# Fitting a minibinder to a bacterial monooxygenase

The surface this binder covers is mostly loop, with short stretches of helix, and it mixes aromatic rings and prolines with several acidic side chains. It belongs to an antibiotic biosynthesis monooxygenase from Bacteroidota.

Target sequence: MITRIWHGRTAPQHADSYLEFLLTKGTEEYRQTPGNLSIRVWRKKEADCCHFYTVTEWEDLAAVKRFCGEDHERAVYYPEDEGVLLEFEPRVKHFETYTVSKD

Starting minibinder, 85 residues: GEELELNPSAYVIRYRSGNIRGLFQVIREADGYRLVGNFLLDPDNPDLKIRFVERLDSDEDEVLEAARRAVRRHIRELRERGLLQ

The two are predicted to dock like this:
Amino acid sequence: MITRIWHGRTAPQHADSYLEFLLTKGTEEYRQTPGNLSIRVWRKKEADCCHFYTVTEWEDLAAVKRFCGEDHERAVYYPEDEGVLLEFEPRVKHFETYTVSKD
Amino acid sequence: GEELELNPSAYVIRYRSGNIRGLFQVIREADGYRLVGNFLLDPDNPDLKIRFVERLDSDEDEVLEAARRAVRRHIRELRERGLLQ
Repeated sequence: MITRIWHGRTAPQHADSYLEFLLTKGTEEYRQTPGNLSIRVWRKKEADCCHFYTVTEWEDLAAVKRFCGEDHERAVYYPEDEGVLLEFEPRVKHFETYTVSKD
Repeated sequence: GEELELNPSAYVIRYRSGNIRGLFQVIREADGYRLVGNFLLDPDNPDLKIRFVERLDSDEDEVLEAARRAVRRHIRELRERGLLQ
């Protein structure tokens, strides 16, 4: 199981509208990709910006590549990001993921 | 004004003209590259998009410039159709 974490930042005035985008259109391709297991959005508001993370889980690396192509560490962007994201970070992080039972 | 900007580290081409936004990205495939992108014609209506998908036959050193040329061609075509100013 692979966790892919994308990070982006907006100006504070975009914090609510960008969250709404991520909860709808901005995560649609994740949902449509075979082998995607889960999608979470993290948000952290700060005085001068707002941080966003999409935290996605995938069956394996092949599933990640079905989403973003062979260069799987490259971030994916959308036209809604233009004029809203403060920077376009080129790469995203991937982690081997192991579930630990609460019981 | 109209602005077209390359982001070589993200392999992204950004377009802005008034309220219109475009974002195009070079995706590496097993045997080449693919340009994928959209023009968002109204930021208040996310359903008003025009999608483009095009295969690029360039090598890695030239693919971003090839993508820029393809985006410029799509912009010209949309202007001829009255969809861009």

The binder lays its β-strands and neighbouring loops across the target from Glu70 to Pro90. Each candidate is made from the running best and compared with it, beginning with the starting design. All structures and binding effects here are computed, and none is measured.

## 1. Y11W and L40A

Is the candidate with Y11W and L40A worth synthesizing for tighter binding?

No, it is predicted to bind far worse, and both changes are dropped. On binder strand 2, tryptophan rests against target Arg74 as Tyr11 does. On strand 4, Leu40 covers target Pro79 and Glu80, whereas alanine only grazes Pro79. Binder Arg28 also ends up near the like charge of target Arg74. Losing the leucine's bulk is a plausible cause, but the two changes cannot be separated here.

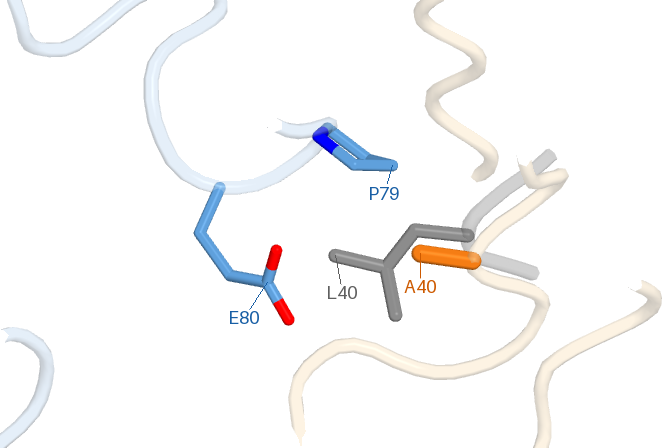
L40A beside target Pro79 and Glu80, with the old side chain gray, the new one orange and target residues blue. In every panel, a dashed line is a polar contact in that particular model; some don't hold up in repeat predictions, and the text doesn't count them.

## 2. Q25A

What does Q25A do to affinity for the target?

It lowers predicted affinity sharply, so the binder keeps Gln25. From strand 3, this glutamine hydrogen-bonds to the backbone of target Ala75 and Tyr77 and lies against Val76. Alanine's methyl group cannot make those bonds, and the candidate has no reliable modelled placement, suggesting that the amide anchors the binder to this loop.

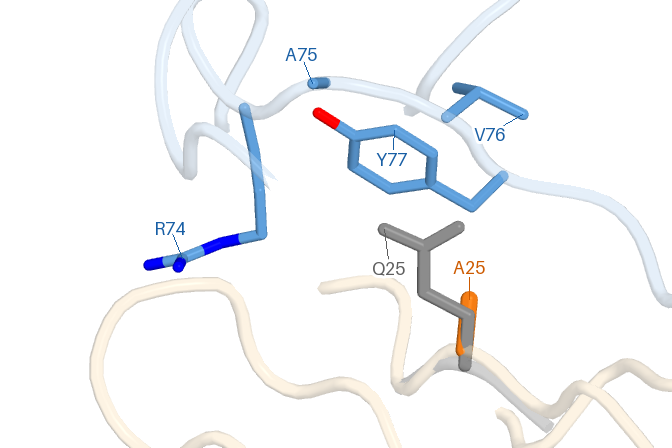
Q25A laid onto the earlier design's pose, with target Arg74, Ala75, Val76 and Tyr77.

## 3. L23I and A30G

A quick check on L23I with A30G: gain, loss, or wash?

A predicted wash, and neither change is kept. Like Leu23, isoleucine on binder strand 3 nestles among target Tyr77, Tyr78, Pro79 and Phe88, a patch that seems to accept either hydrophobic shape. Binder loop position 30 only brushes target Glu70 before and after, while binder Arg28 loses its contact with target Asp71.

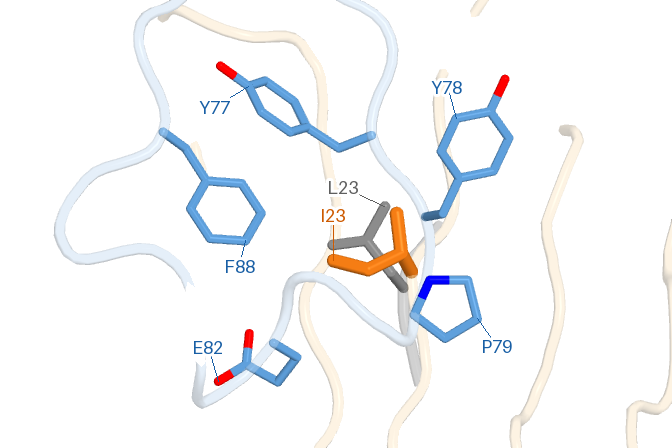
L23I among target Tyr77, Tyr78, Pro79, Glu82 and Phe88.

## 4. R14N

If the goal is tighter binding, is R14N worth making?

No, it is expected to bind far worse and is set aside. Arg14, on binder strand 2, forms a salt bridge with target Glu82 and leans on Phe88. The shorter, neutral asparagine still touches and hydrogen-bonds to Glu82, but this apparently cannot replace the charge pairing and the aromatic contact.

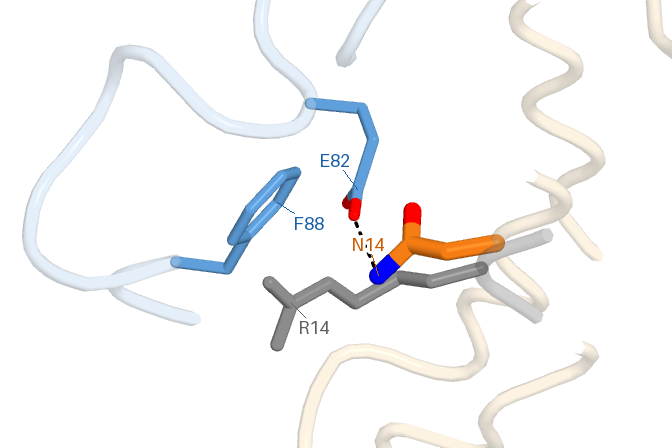
R14N with target Glu82 and Phe88.

## 5. R21Q

How does R21Q affect affinity?

Predicted affinity falls steeply, and the running best stands. Arg21, on binder strand 3, lies against target Glu82. With glutamine, the binder cannot be placed with confidence, so the new contacts are unknown. A long, positive side chain may suit this acidic spot even without a modelled salt bridge.

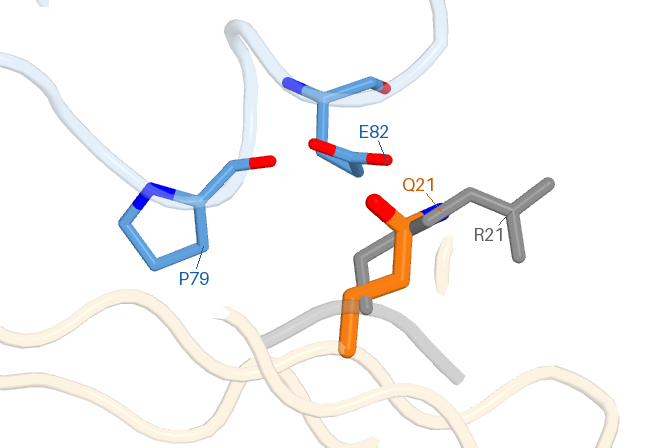
R21Q with target Pro79 and Glu82.

## 6. S9E and V12I

Are S9E and V12I together a gain, a loss, or a wash?

A predicted gain, and this candidate becomes the running best. At binder loop position 9, glutamate keeps serine's contact with target Pro90, though a backbone hydrogen bond to target Arg74 disappears, as does the contact between binder Arg28 and target Asp71. On binder strand 2, Val12 touches target Phe88, while the larger isoleucine also reaches Tyr77. Fuller hydrophobic packing could explain the gain, but neither change is tested alone.

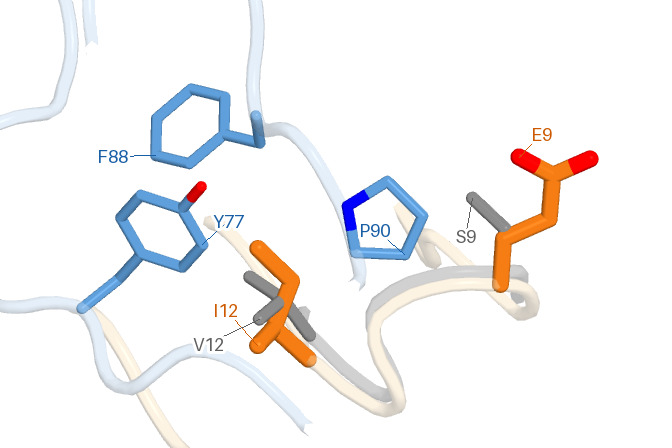
S9E and V12I with target Tyr77, Phe88 and Pro90.

## 7. A10Q and I12L

Does the candidate with A10Q and I12L merit synthesis as a tighter binder?

No, its modelled binding is worse, and it is dropped. Glutamine at binder loop position 10 keeps alanine's contact with target Pro90 and adds a hydrogen bond to the Phe88 backbone. Leucine at position 12, however, loses target Tyr77 and scarcely reaches Phe88. Binder Glu9 and Pro46 also part from target Pro90 and Lys25, respectively. Leucine's different branching may fit the rings less well, although A10Q could share the blame.

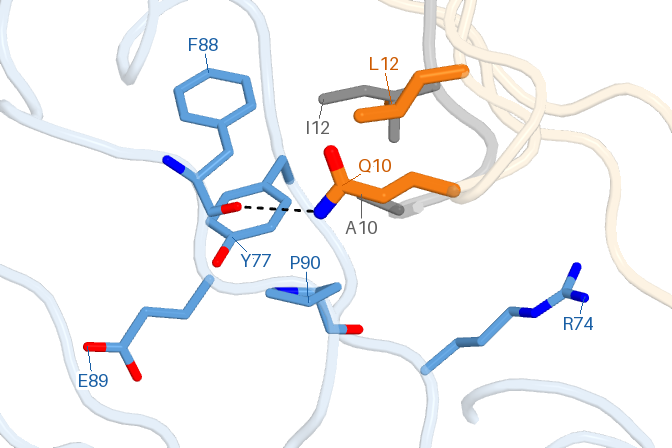
A10Q and I12L with target Arg74, Tyr77, Phe88, Glu89 and Pro90.

## 8. R21N

What happens to affinity with R21N?

It is predicted to drop, so the binder keeps Arg21. In the running best, this arginine touches target Pro79 and Glu82, while asparagine reaches only Glu82. Binder Arg14 also loses its packing against that glutamate. Both neutral amides tried at position 21 fare worse, which suggests that length, charge or both matter.

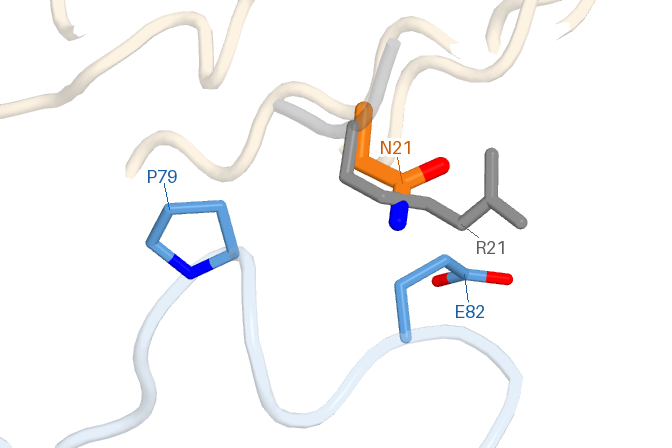
R21N with target Pro79 and Glu82.

## 9. R28P

Gain, loss, or wash for R28P?

A large predicted loss, and the change is discarded. Arg28, on binder strand 3, touches target Glu70, and their backbones share a hydrogen bond. Proline makes neither contact and sits against target Asp71 instead. It lacks an amide hydrogen and fits poorly in most strands, so disrupted backbone pairing is a likely cause.

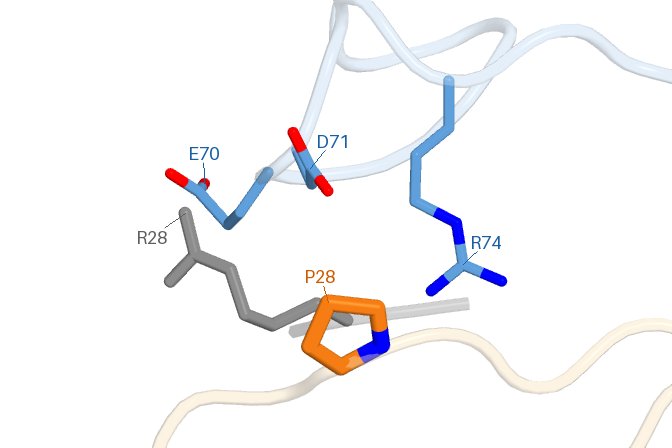
R28P with target Glu70, Asp71 and Arg74.

## 10. A30N

Is A30N worth synthesizing for a tighter hold?

Probably not, since predicted binding looks unchanged, and the binder keeps Ala30. Asparagine makes fuller contact with target Glu70, which alanine only skims. With glycine also tolerated in candidate 3, this loop position appears to contribute little.

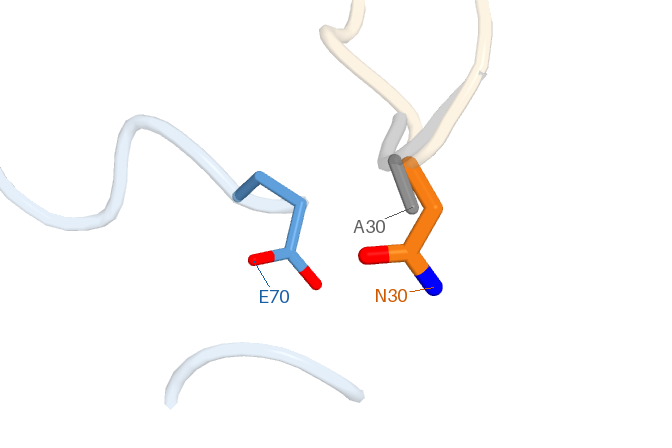
A30N with target Glu70.

## 11. R14K and L40T

What do R14K and L40T together do to affinity?

They lower computed affinity greatly, and neither is carried forward. Lysine at binder position 14 preserves the salt bridge to target Glu82 and the contact with Phe88. Threonine at position 40 loses target Glu80 and hardly meets Pro79, and binder Pro46 leaves target Lys25. The contacts cast suspicion on L40T, without proving that lysine is harmless.

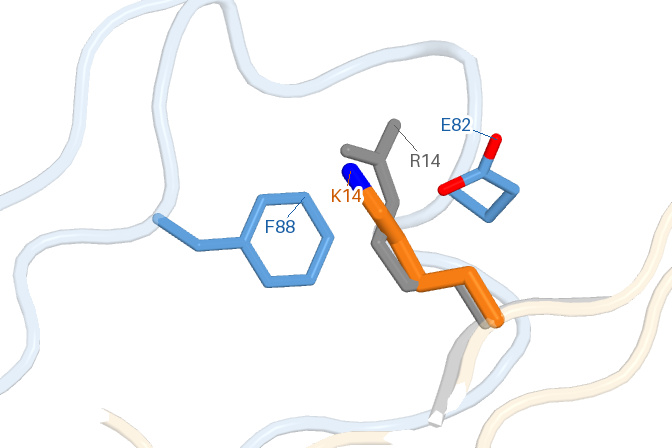
R14K with target Glu82 and Phe88.

## 12. L40N

Does L40N come out as a gain, a loss, or a wash?

A large predicted loss, so Leu40 stays in the binder. Asparagine gives up target Glu80 and only grazes Pro79, and the salt bridge from binder Asp47 to target Lys25 disappears. This candidate isolates position 40. Alanine, threonine and asparagine all shed the same packing, which suggests that this helical spot on the target needs leucine's nonpolar bulk.

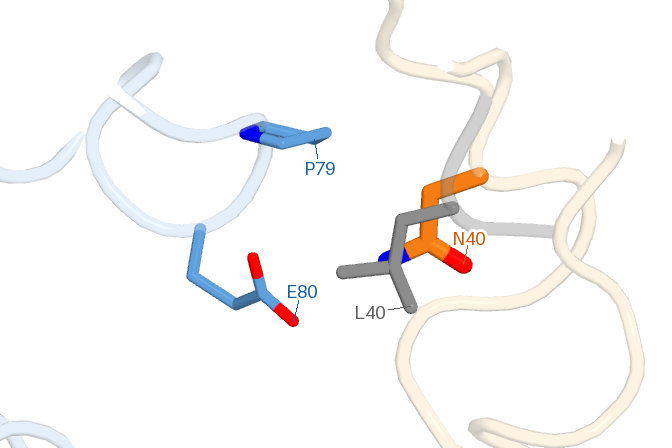
L40N with target Pro79 and Glu80.

## 13. Y11R

What effect does Y11R have on affinity?

It leaves predicted affinity about the same, and the binder keeps Tyr11. Arginine still rests against target Arg74 but brings two positive charges close together. Elsewhere, binder Glu9 gains a backbone hydrogen bond to Arg74, binder Arg28 regains target Asp71, and binder Pro46 loses target Lys25. These effects may roughly cancel.

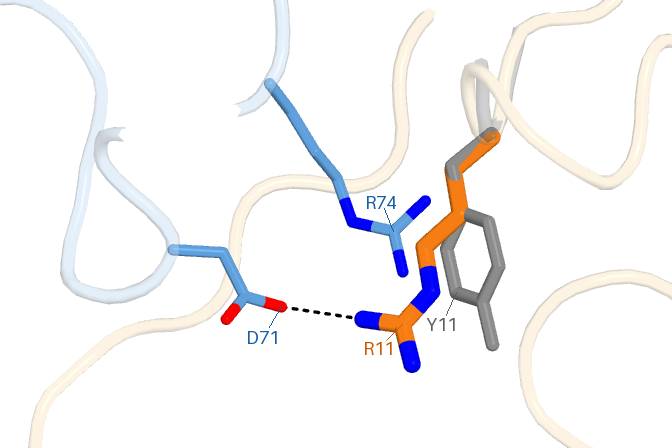
Y11R with target Asp71 and Arg74.

## 14. N38A

A quick check on N38A: does affinity rise, fall, or hold?

It is predicted to rise, and N38A joins the running best. Asn38, on binder strand 4, presses against target Pro79, whereas alanine only brushes it, and binder Pro46 loses target Lys25. These contacts do not explain the gain. One possibility is that holding a polar amide against a nonpolar ring costs more in lost hydration than the contact returns.

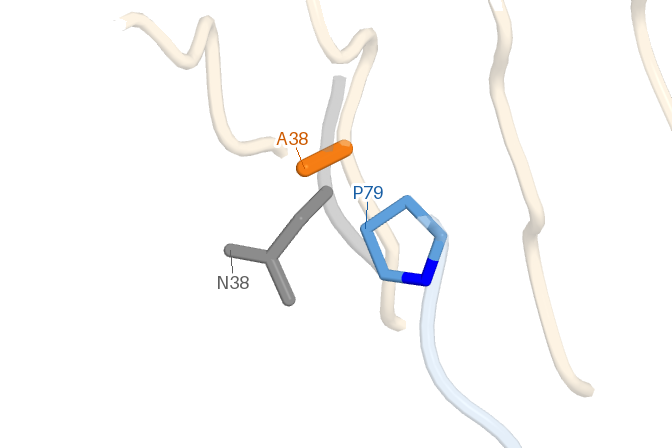
N38A with target Pro79.

## 15. E9P and L23W

Is E9P with L23W a gain, a loss, or a wash?

A large predicted loss, and both changes are dropped. In the running best, binder Glu9 touches target Pro90, and binder Leu23 fits among target Tyr77, Tyr78, Pro79 and Phe88. The candidate yields no trustworthy bound arrangement. Tryptophan may overfill the patch, proline may distort the binder's loop, or both.

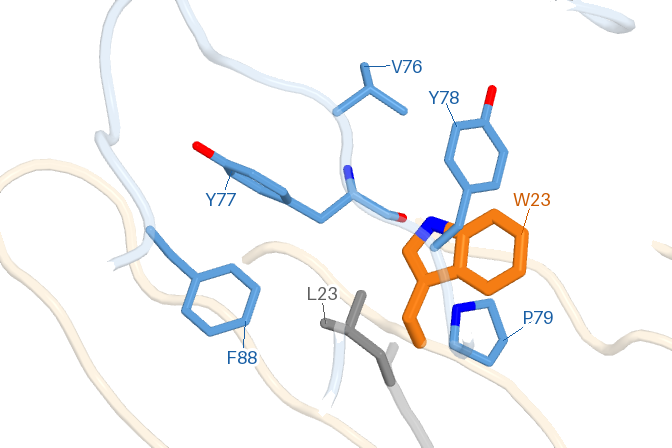
L23W with target Val76, Tyr77, Tyr78, Pro79 and Phe88.

## 16. D47S

Would D47S be worth making for tighter binding?

Probably not, as modelled binding is about the same, and the binder keeps Asp47. This loop residue forms a salt bridge with target Lys25, while serine finds no lasting contact. The bridge seems to add little, perhaps because water competes for both charges.

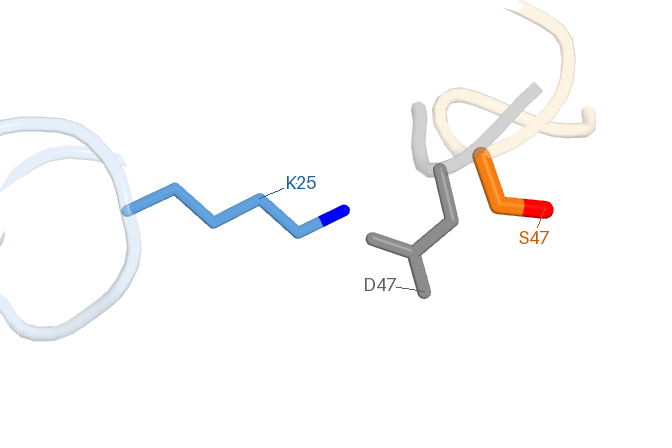
D47S with target Lys25.

## The overall best

The overall best is candidate 14, which carries S9E, V12I and N38A. It is predicted to bind far better than the starting design, and its interface is modelled with confidence.

Final sequence: GEELELNPEAYIIRYRSGNIRGLFQVIREADGYRLVGAFLLDPDNPDLKIRFVERLDSDEDEVLEAARRAVRRHIRELRERGLLQ

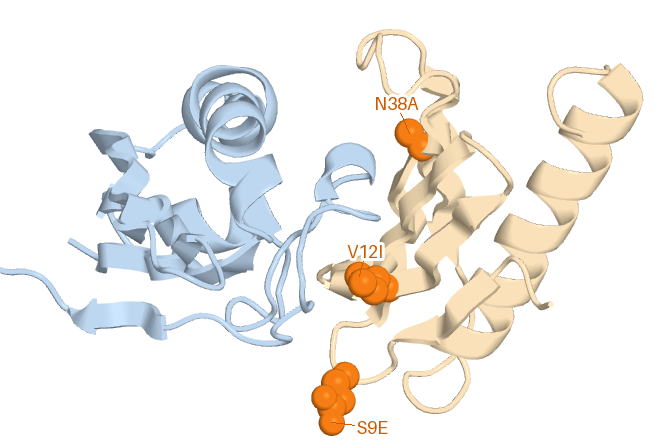
The whole final complex, with the target pale blue, the binder pale orange and the side chains that differ from the start as orange spheres.

## What this target wants from a binder

The predictions favor medium-sized hydrophobic side chains over the target's rings: leucine or isoleucine at binder position 23 against target Tyr77, Tyr78, Pro79 and Phe88, and leucine at 40 against target Pro79 and Glu80. At binder position 38, alanine is preferred to asparagine. Binder Ile12 and Glu9 are favored as a pair, although in the final model the isoleucine touches target Phe88 and no longer Tyr77.

Among polar contacts, the predictions favor binder Gln25 bonding to the backbone of target Ala75 and Tyr77, long positive side chains at binder positions 14 and 21 beside target Glu82, and a backbone at 28 that can pair with target Glu70. Binder positions 30 and 47 look more forgiving, and 11 accepts arginine.

They argue against small or polar residues at binder position 40, shorter neutral ones at 14 and 21, removal of the amide at 25, and proline at 28. The pairs A10Q with I12L and E9P with L23W are also best avoided, though neither loss can be assigned to a single change.